The target here is an antirestriction protein from Pantoea, and the binder, a nanobody, covers a mostly helical face of it. That face is mixed in character: a large tryptophan and several leucines and other aromatics offer greasy surface, asparagines and serines offer hydrogen bonds, and scattered acidic side chains give it negative charge. The structures and the verdicts that follow all come from computation; nothing was measured in a laboratory, so whether any of these designs binds is unknown.

Target (the sequence may be one domain of the protein): MQEMNQARFAEGDARMSFLPMLFSSDFLRSEVNVYHYAERFLEGYKGGFWEFVQLPNGGGFMQPPGKEYRFQNPENWTDMIVSAEAAGIILTALVLNHRSWMHSHHDQEELCAHFCERYEQLMVYADTHTEGGAVFRALD

Starting nanobody: QVQLQESGGGLVQAGGSLRLSCAASGSIRRANFMGWYRQAPGKQREFVAISSLLYKEYAGSVKGRFTISRDNAKNTVYLQMNSLEPEDTAVYYCNVLRRSSNYWGQGTQVTVSA

Here is the predicted structure of the unmutated complex.
Amino acid sequence: MQEMNQARFAEGDARMSFLPMLFSSDFLRSEVNVYHYAERFLEGYKGGFWEFVQLPNGGGFMQPPGKEYRFQNPENWTDMIVSAEAAGIILTALVLNHRSWMHSHHDQEELCAHFCERYEQLMVYADTHTEGGAVFRALD
Amino acid sequence: QVQLQESGGGLVQAGGSLRLSCAASGSIRRANFMGWYRQAPGKQREFVAISSLLYKEYAGSVKGRFTISRDNAKNTVYLQMNSLEPEDTAVYYCNVLRRSSNYWGQGTQVTVSA
Repeated sequence: MQEMNQARFAEGDARMSFLPMLFSSDFLRSEVNVYHYAERFLEGYKGGFWEFVQLPNGGGFMQPPGKEYRFQNPENWTDMIVSAEAAGIILTALVLNHRSWMHSHHDQEELCAHFCERYEQLMVYADTHTEGGAVFRALD
Repeated sequence: QVQLQESGGGLVQAGGSLRLSCAASGSIRRANFMGWYRQAPGKQREFVAISSLLYKEYAGSVKGRFTISRDNAKNTVYLQMNSLEPEDTAVYYCNVLRRSSNYWGQGTQVTVSA
């Protein structure tokens, strides 16, 4: 079996089960947080149809509609143009990271472990991505 | 897998400042969160500060006096401690969470004299 380093859009049944796969039982709040971060960090974001992207190593990310976005976070001096895919990786990583702390802080060990695993899977994918440098700068 | 080494502890008078450093052997960019805890003699280890990608949180007793920060290029996390009080006397431990595992340093002693 050849390992393919390609993400795939979830379709049909995979799309219906994507959010629980990514965020476990915390998927409603986590999904909302992804949209809130899009509003906060993506200039000109106005909603729309998001793609759910499955990773070859497990897990996934949510990708905003469109082709590219200006990602701006003054707190870490980030101001750059990234593809919608890279934006999605960044936003999903931020939610996975924040929610892992919230679960740890509230002694929800199984949820914390789940979010940590999904975060690591996404970071491994980002390491091989052509925009990996931009992704990691945004997460700095 | 991740080794942590704290430094910067010592003896300081009340009202003084110290900056603790925690150098990591592995990349901290993949750490889910990093933090500082402390343990005074005869007490349980207690939370001091945590830093994640967008979020910092402090124990109520140190909020406004302590600041956590990180330098990913140097694989280092810091705790700036200002307006120190004798009640801050403790061994301070660096903590990193990565891949569901907690990593701890050996600790650095902070002693605040009246």

Residues are numbered sequentially along each chain as shown. In the starting model, the nanobody's CDR2 lay over the middle of the site, with Leu53 and Leu54 against target residues such as Leu94 and Tyr119. Phe33, Phe47 and Ile50 gathered around the target's Trp101. Arginines in CDR1 and CDR3 faced the acidic residues Glu120, Asp127 and Asp140.

The first round combined two CDR2 mutations, Leu54 to Asp and Tyr55 to Leu. Together they were predicted to be harmful, and the working design stayed as it was. Leu54 had packed against the target's Tyr37, Phe41 and Leu94, and Tyr55 against His98; neither replacement was placed reliably. A charged Asp probably suits that greasy patch poorly, but the pair was not separated.

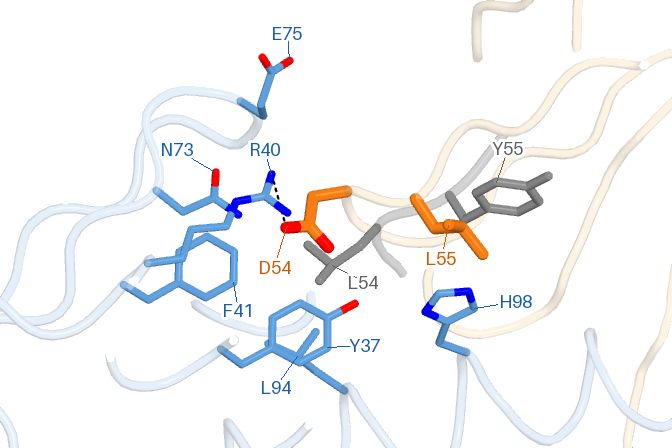
Close-up of Leu54 to Asp and Tyr55 to Leu, old side chains gray, new ones orange, and target residues including Tyr37, Phe41, Leu94 and His98 blue. Here and below, any dashes link polar atoms that lie close in one sampled model; the discussion ignores those that don't recur across predictions.

Next came Arg29 to His, in CDR1. Computed binding went down, and Arg29 was retained. It had formed a salt bridge with the target's Asp140, whereas the model gave no dependable position for His29. Histidine is often uncharged near neutral pH, so a weaker attraction to Asp140 is a likely reason.

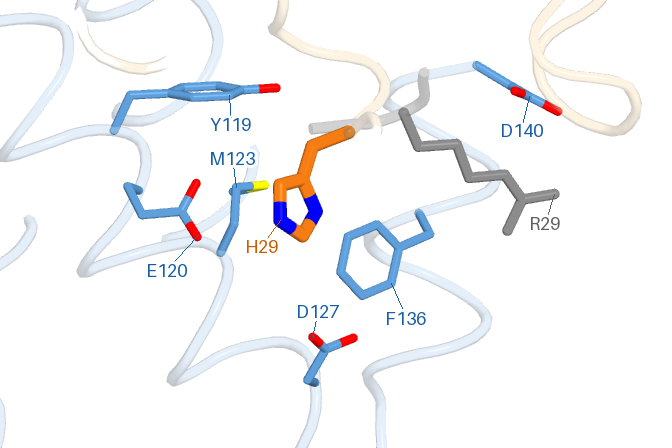
Close-up of Arg29 to His, laid onto the earlier design's pose, with target residues including Asp140 and Phe136.

Another round paired Arg29 to Met in CDR1 with Arg98 to Glu in CDR3. The pair was predicted to bind worse and was dropped. Before it, Arg29 bridged to Asp140 and Arg98 to Glu120; afterwards neither new side chain had a trustworthy placement. Removing one positive charge and reversing another beside an acidic surface plausibly hurt, though the two shares cannot be told apart.

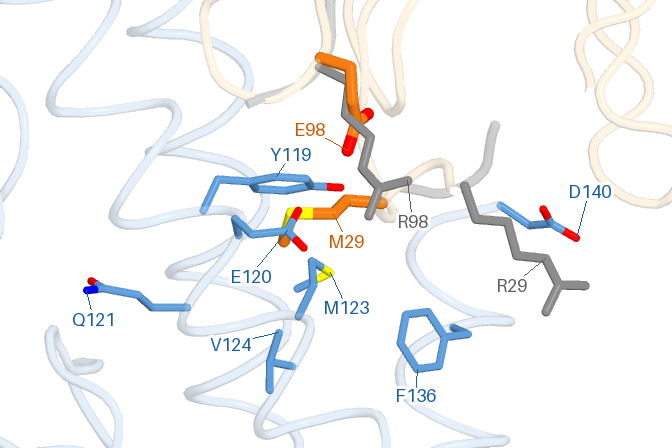
Close-up of Arg29 to Met and Arg98 to Glu, laid onto the earlier design's pose, with target residues including Glu120 and Asp140.

Asn32 to Arg, in CDR1, was then tried on the same working design. The modelled interface neither improved nor deteriorated noticeably, and Asn32 was kept. Asn32 had made a backbone hydrogen bond to the target's Asn97 and packed on Cys116. Arg32 hydrogen-bonded to Asn97 and packed on Asn97 and Tyr119, but the whole pose shifted and the binder's Arg30 lost its salt bridges to Glu120 and Asp127. Gains and losses may have roughly cancelled.

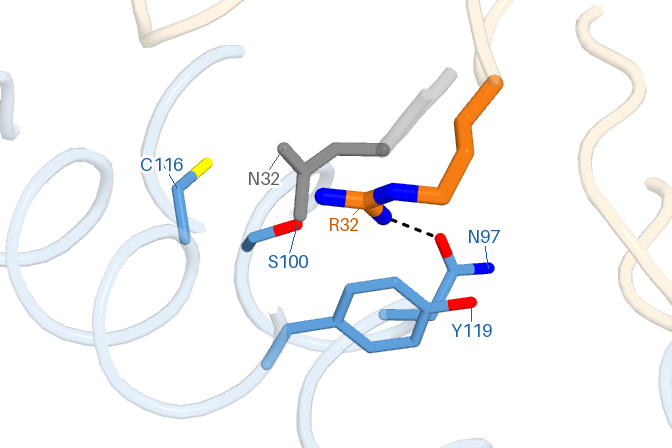
Close-up of Asn32 to Arg, with target residues Asn97, Ser100, Cys116 and Tyr119.

The neighboring CDR1 mutation, Arg30 to Thr, was predicted to be harmful, so Arg30 remained. Its salt bridges to Glu120 and Asp127 had no counterpart in the variant, where Thr30 could not be placed with confidence. Threonine carries no charge, which probably accounts for the drop.

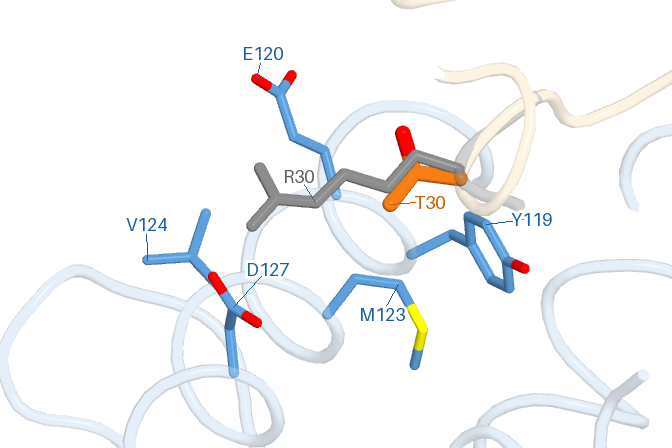
Close-up of Arg30 to Thr, with target residues including Glu120 and Asp127.

In CDR3, Leu97 was changed to Trp. Computed binding went up, and Trp97 was carried into the working design. Leu97 had touched only Cys116 of the target; Trp97 reached Cys112 and Ala113 as well. Nearby, Phe33 also gained contact with Ser100 and Cys112, and Asn32 with Tyr119. The larger aromatic surface is a reasonable explanation.

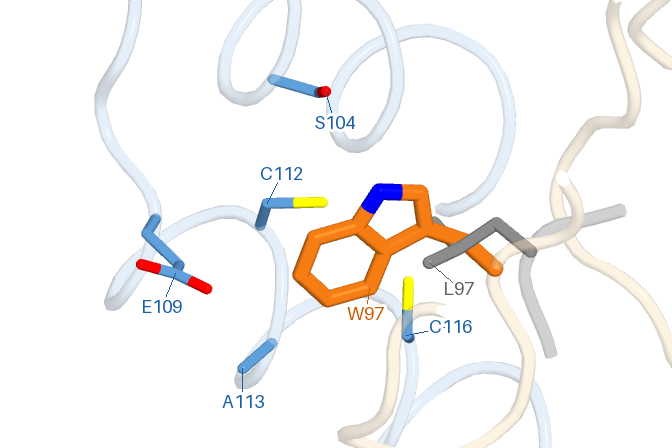
Close-up of Leu97 to Trp, with target residues including Cys112, Ala113 and Cys116.

Phe33 to Gly, in CDR1, came next. The modelled interface deteriorated sharply, and the mutation was discarded. Phe33 had packed against the target's Ser100, Trp101, Ser104 and Cys112. Glycine has no side chain to fill that space, and the model found no reliable arrangement for it; lost packing is the likely cause.

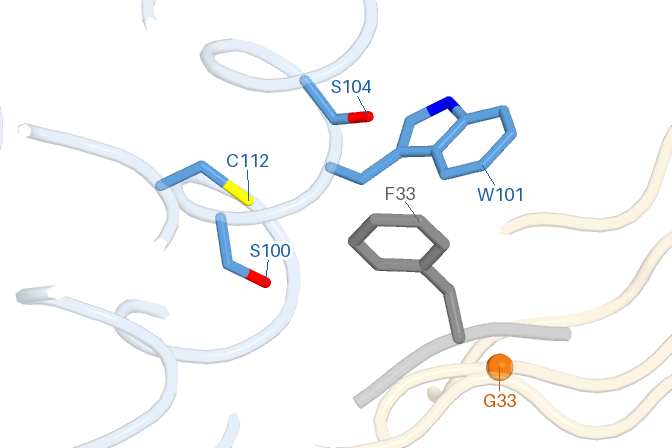
Close-up of Phe33 to Gly, with target residues Ser100, Trp101, Ser104 and Cys112.

A subtler swap followed in CDR2, Ile50 to Leu. It was predicted to bind far worse, and Ile50 stayed. Both side chains packed on the target's Trp101. The binder's Glu57 lost a hydrogen bond to Trp101, while Arg29 gained packing on Phe136. These modest changes do not explain so large a fall.

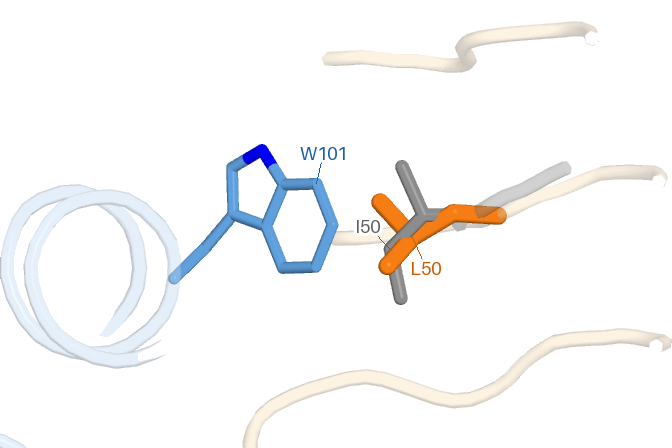
Close-up of Ile50 to Leu, with target residue Trp101.

Leu54 to Arg in CDR2 was tested together with Arg99 to His in CDR3. Computed binding went down, and neither mutation was kept. Leu54 had packed on Tyr37, Phe41 and Leu94; Arg54 kept Leu94, added Asn76 and lost the two aromatics. Arg99 had both packed on and bridged to Glu120, while His99 retained only a backbone hydrogen bond to it. Lost greasy packing and lost charge pairing could each have contributed.

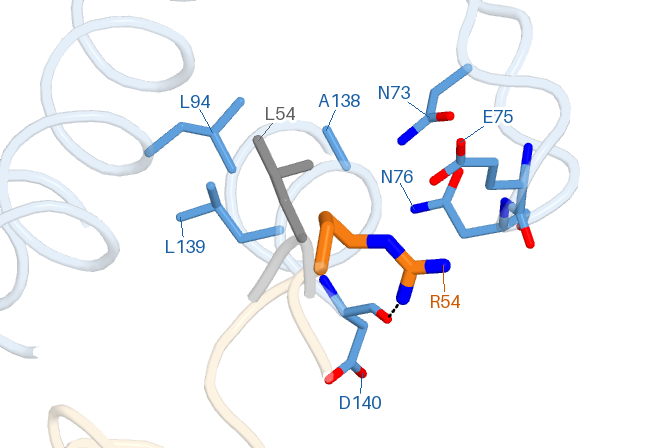
Close-up of Leu54 to Arg, with target residues including Asn76 and Leu94.

Asn32 to Phe, back in CDR1, was predicted to be severely harmful and went no further. In the working design, Asn32 made a backbone hydrogen bond to Asn97 and a side-chain hydrogen bond to Ser100, and packed on Cys116 and Tyr119. Phe32 had no credible placement. Its side chain is bulkier and cannot hydrogen-bond, a probable double handicap.

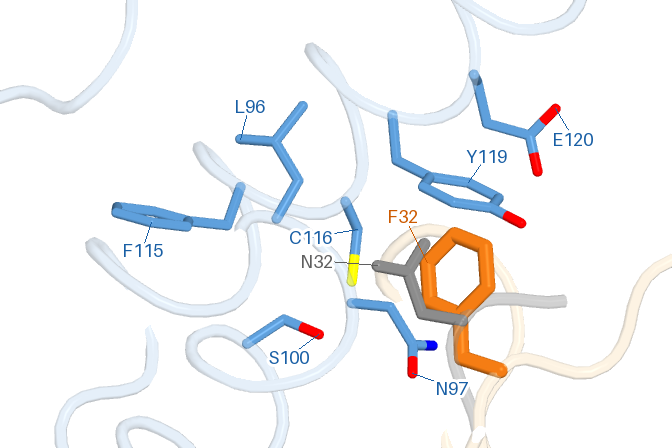
Close-up of Asn32 to Phe, with target residues including Asn97, Ser100, Cys116 and Tyr119.

A smaller nonpolar residue was tried at the same place, Asn32 to Val. This too was predicted to bind worse, and Asn32 was retained. Val32 kept the backbone hydrogen bond to Asn97 and the packing on Cys116 and Tyr119, but not the side-chain hydrogen bond to Ser100. That missing polar contact may be the reason.

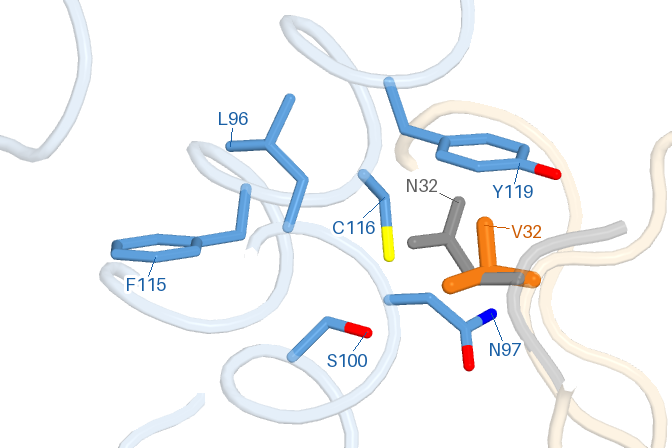
Close-up of Asn32 to Val, with target residues including Asn97, Ser100, Cys116 and Tyr119.

The following round joined Phe33 to His in CDR1 with Ser100 to Tyr in CDR3. The modelled interface deteriorated badly, and both mutations were rejected. Phe33 had packed around the target's Trp101, and the binder's Ser100 had hydrogen-bonded to the backbone of Ala113. Neither replacement settled into a dependable pose. The smaller, more polar ring of histidine may fit poorly beside Trp101, but the blame cannot be divided.

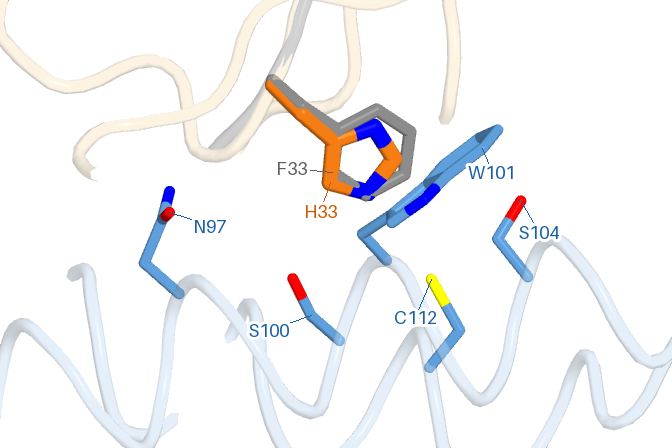
Close-up of Phe33 to His, with target residues including Ser100, Trp101 and Ser104.

Ser52 to Leu, in CDR2, was predicted to be helpful and joined the working design. Ser52 had made only slight contact with the target's Asn97, whereas Leu52 packed on His98 and Trp101. Glu57 lost its hydrogen bond to Trp101, and Arg29 gained packing on Phe136. Added nonpolar surface against Trp101 probably outweighed the lost hydrogen bond.

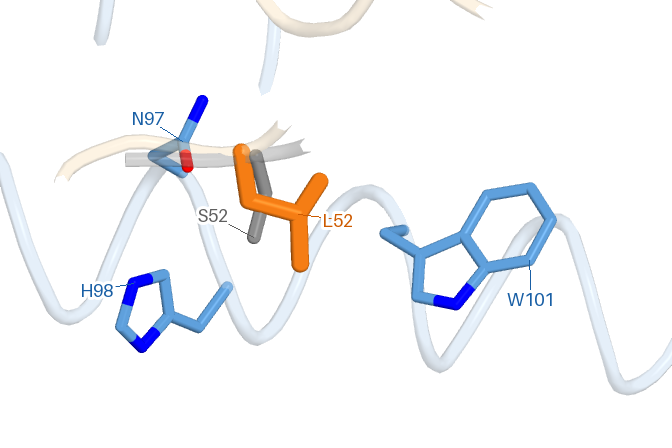
Close-up of Ser52 to Leu, with target residues Asn97, His98 and Trp101.

Position 32 was revisited with Asn32 to Ile. Computed binding went down, so Asn32 persisted. Ile32 preserved the backbone hydrogen bond to Asn97 and packed on Asn97, Ser100, Cys116 and Tyr119, yet it gave up the side-chain hydrogen bond to Ser100. As with valine, the loss of polarity is a plausible cause, even with more packing.

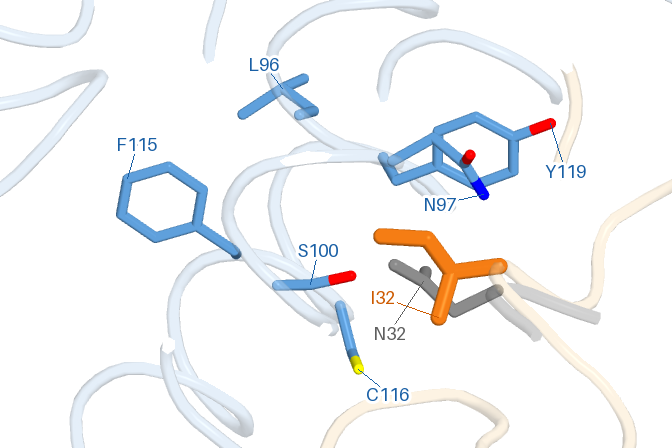
Close-up of Asn32 to Ile, with target residues including Asn97, Ser100, Cys116 and Tyr119.

Two mutations were then made at once, Tyr55 to Phe in CDR2 and Trp97 to Lys in CDR3. The pair was predicted to bind better, and both were carried forward. Tyr55 had scarcely met His98; Phe55 packed on Tyr37, Arg40 and Phe41. Trp97 gave up its packing on Cys112, Ala113 and Cys116, and Lys97 formed a salt bridge with Glu109 instead. New aromatic packing and the new charge pair are both candidates for the gain.

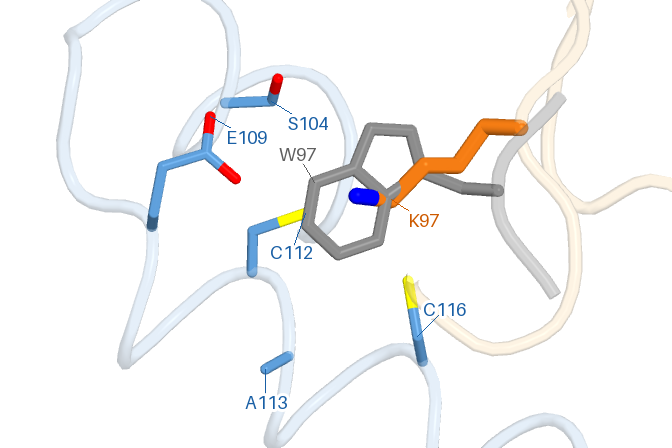
Close-up of Trp97 to Lys, with target residues including Glu109, Cys112, Ala113 and Cys116.

Finally, Phe33 to Trp was made in CDR1. The modelled interface improved, and Trp33 was adopted. Phe33 had by then been packing only on the target's Trp101; Trp33 covered Ser100 and Ser104 too. Arg30 gained packing on Phe136, and Asn32 exchanged Cys116 for Tyr119. The broader aromatic side chain likely explains the improvement.

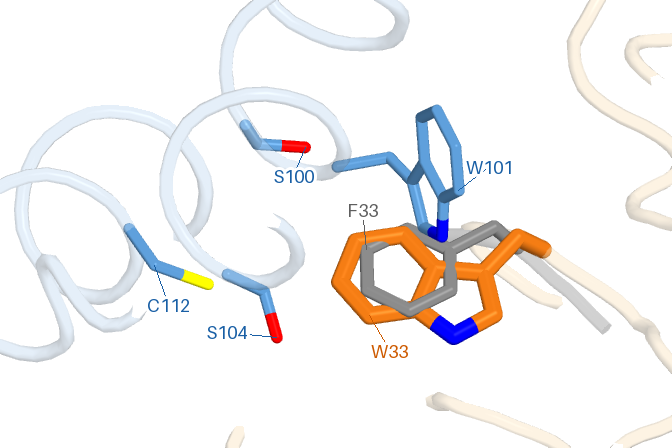
Close-up of Phe33 to Trp, with target residues Ser100, Trp101, Ser104 and Cys112.

This last variant was the best overall, predicted to bind far better than the starting nanobody. It carries Trp33, Leu52, Phe55 and Lys97.

Final nanobody: QVQLQESGGGLVQAGGSLRLSCAASGSIRRANWMGWYRQAPGKQREFVAISLLLFKEYAGSVKGRFTISRDNAKNTVYLQMNSLEPEDTAVYYCNVKRRSSNYWGQGTQVTVSA

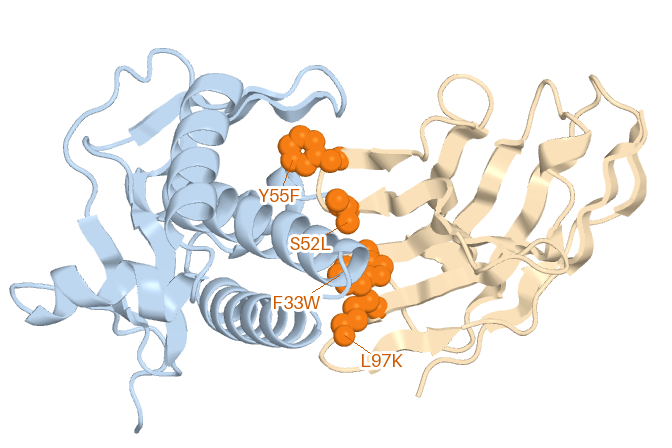
The whole final complex, target pale blue and binder pale orange, with the side chains that differ from the start shown as orange spheres.

What the predictions favor is a greasy center with a polar, positively charged edge. Around the target's Trp101, position 33 wants a large aromatic: Trp surpassed Phe, while Gly, and His in a paired test, fared far worse. Leu at 52 adds to this packing, and Ile50 is best left alone, though the contacts do not say why. Leu54 sits against Phe41, Leu94 and Leu139; both charged replacements came in losing pairs, so avoiding charge there is sensible but not isolated. Phe at 55 suits the neighboring patch of Tyr37, Arg40 and Phe41, with the same caution about a paired test.

Position 32 favors a polar side chain near Asn97 and Ser100: Arg was tolerated, whereas Val, Ile and especially Phe were not. Arg30 should keep its positive charge for Asp127. Arg29 also appears worth keeping, although its salt bridge to Asp140 is absent from the final model. Arg99 still packs on Glu120, and swapping arginines at 98 or 99 was only ever tested in losing pairs. Position 97 is more flexible: Trp improved on Leu, and Lys, facing Glu109, was part of a later gain.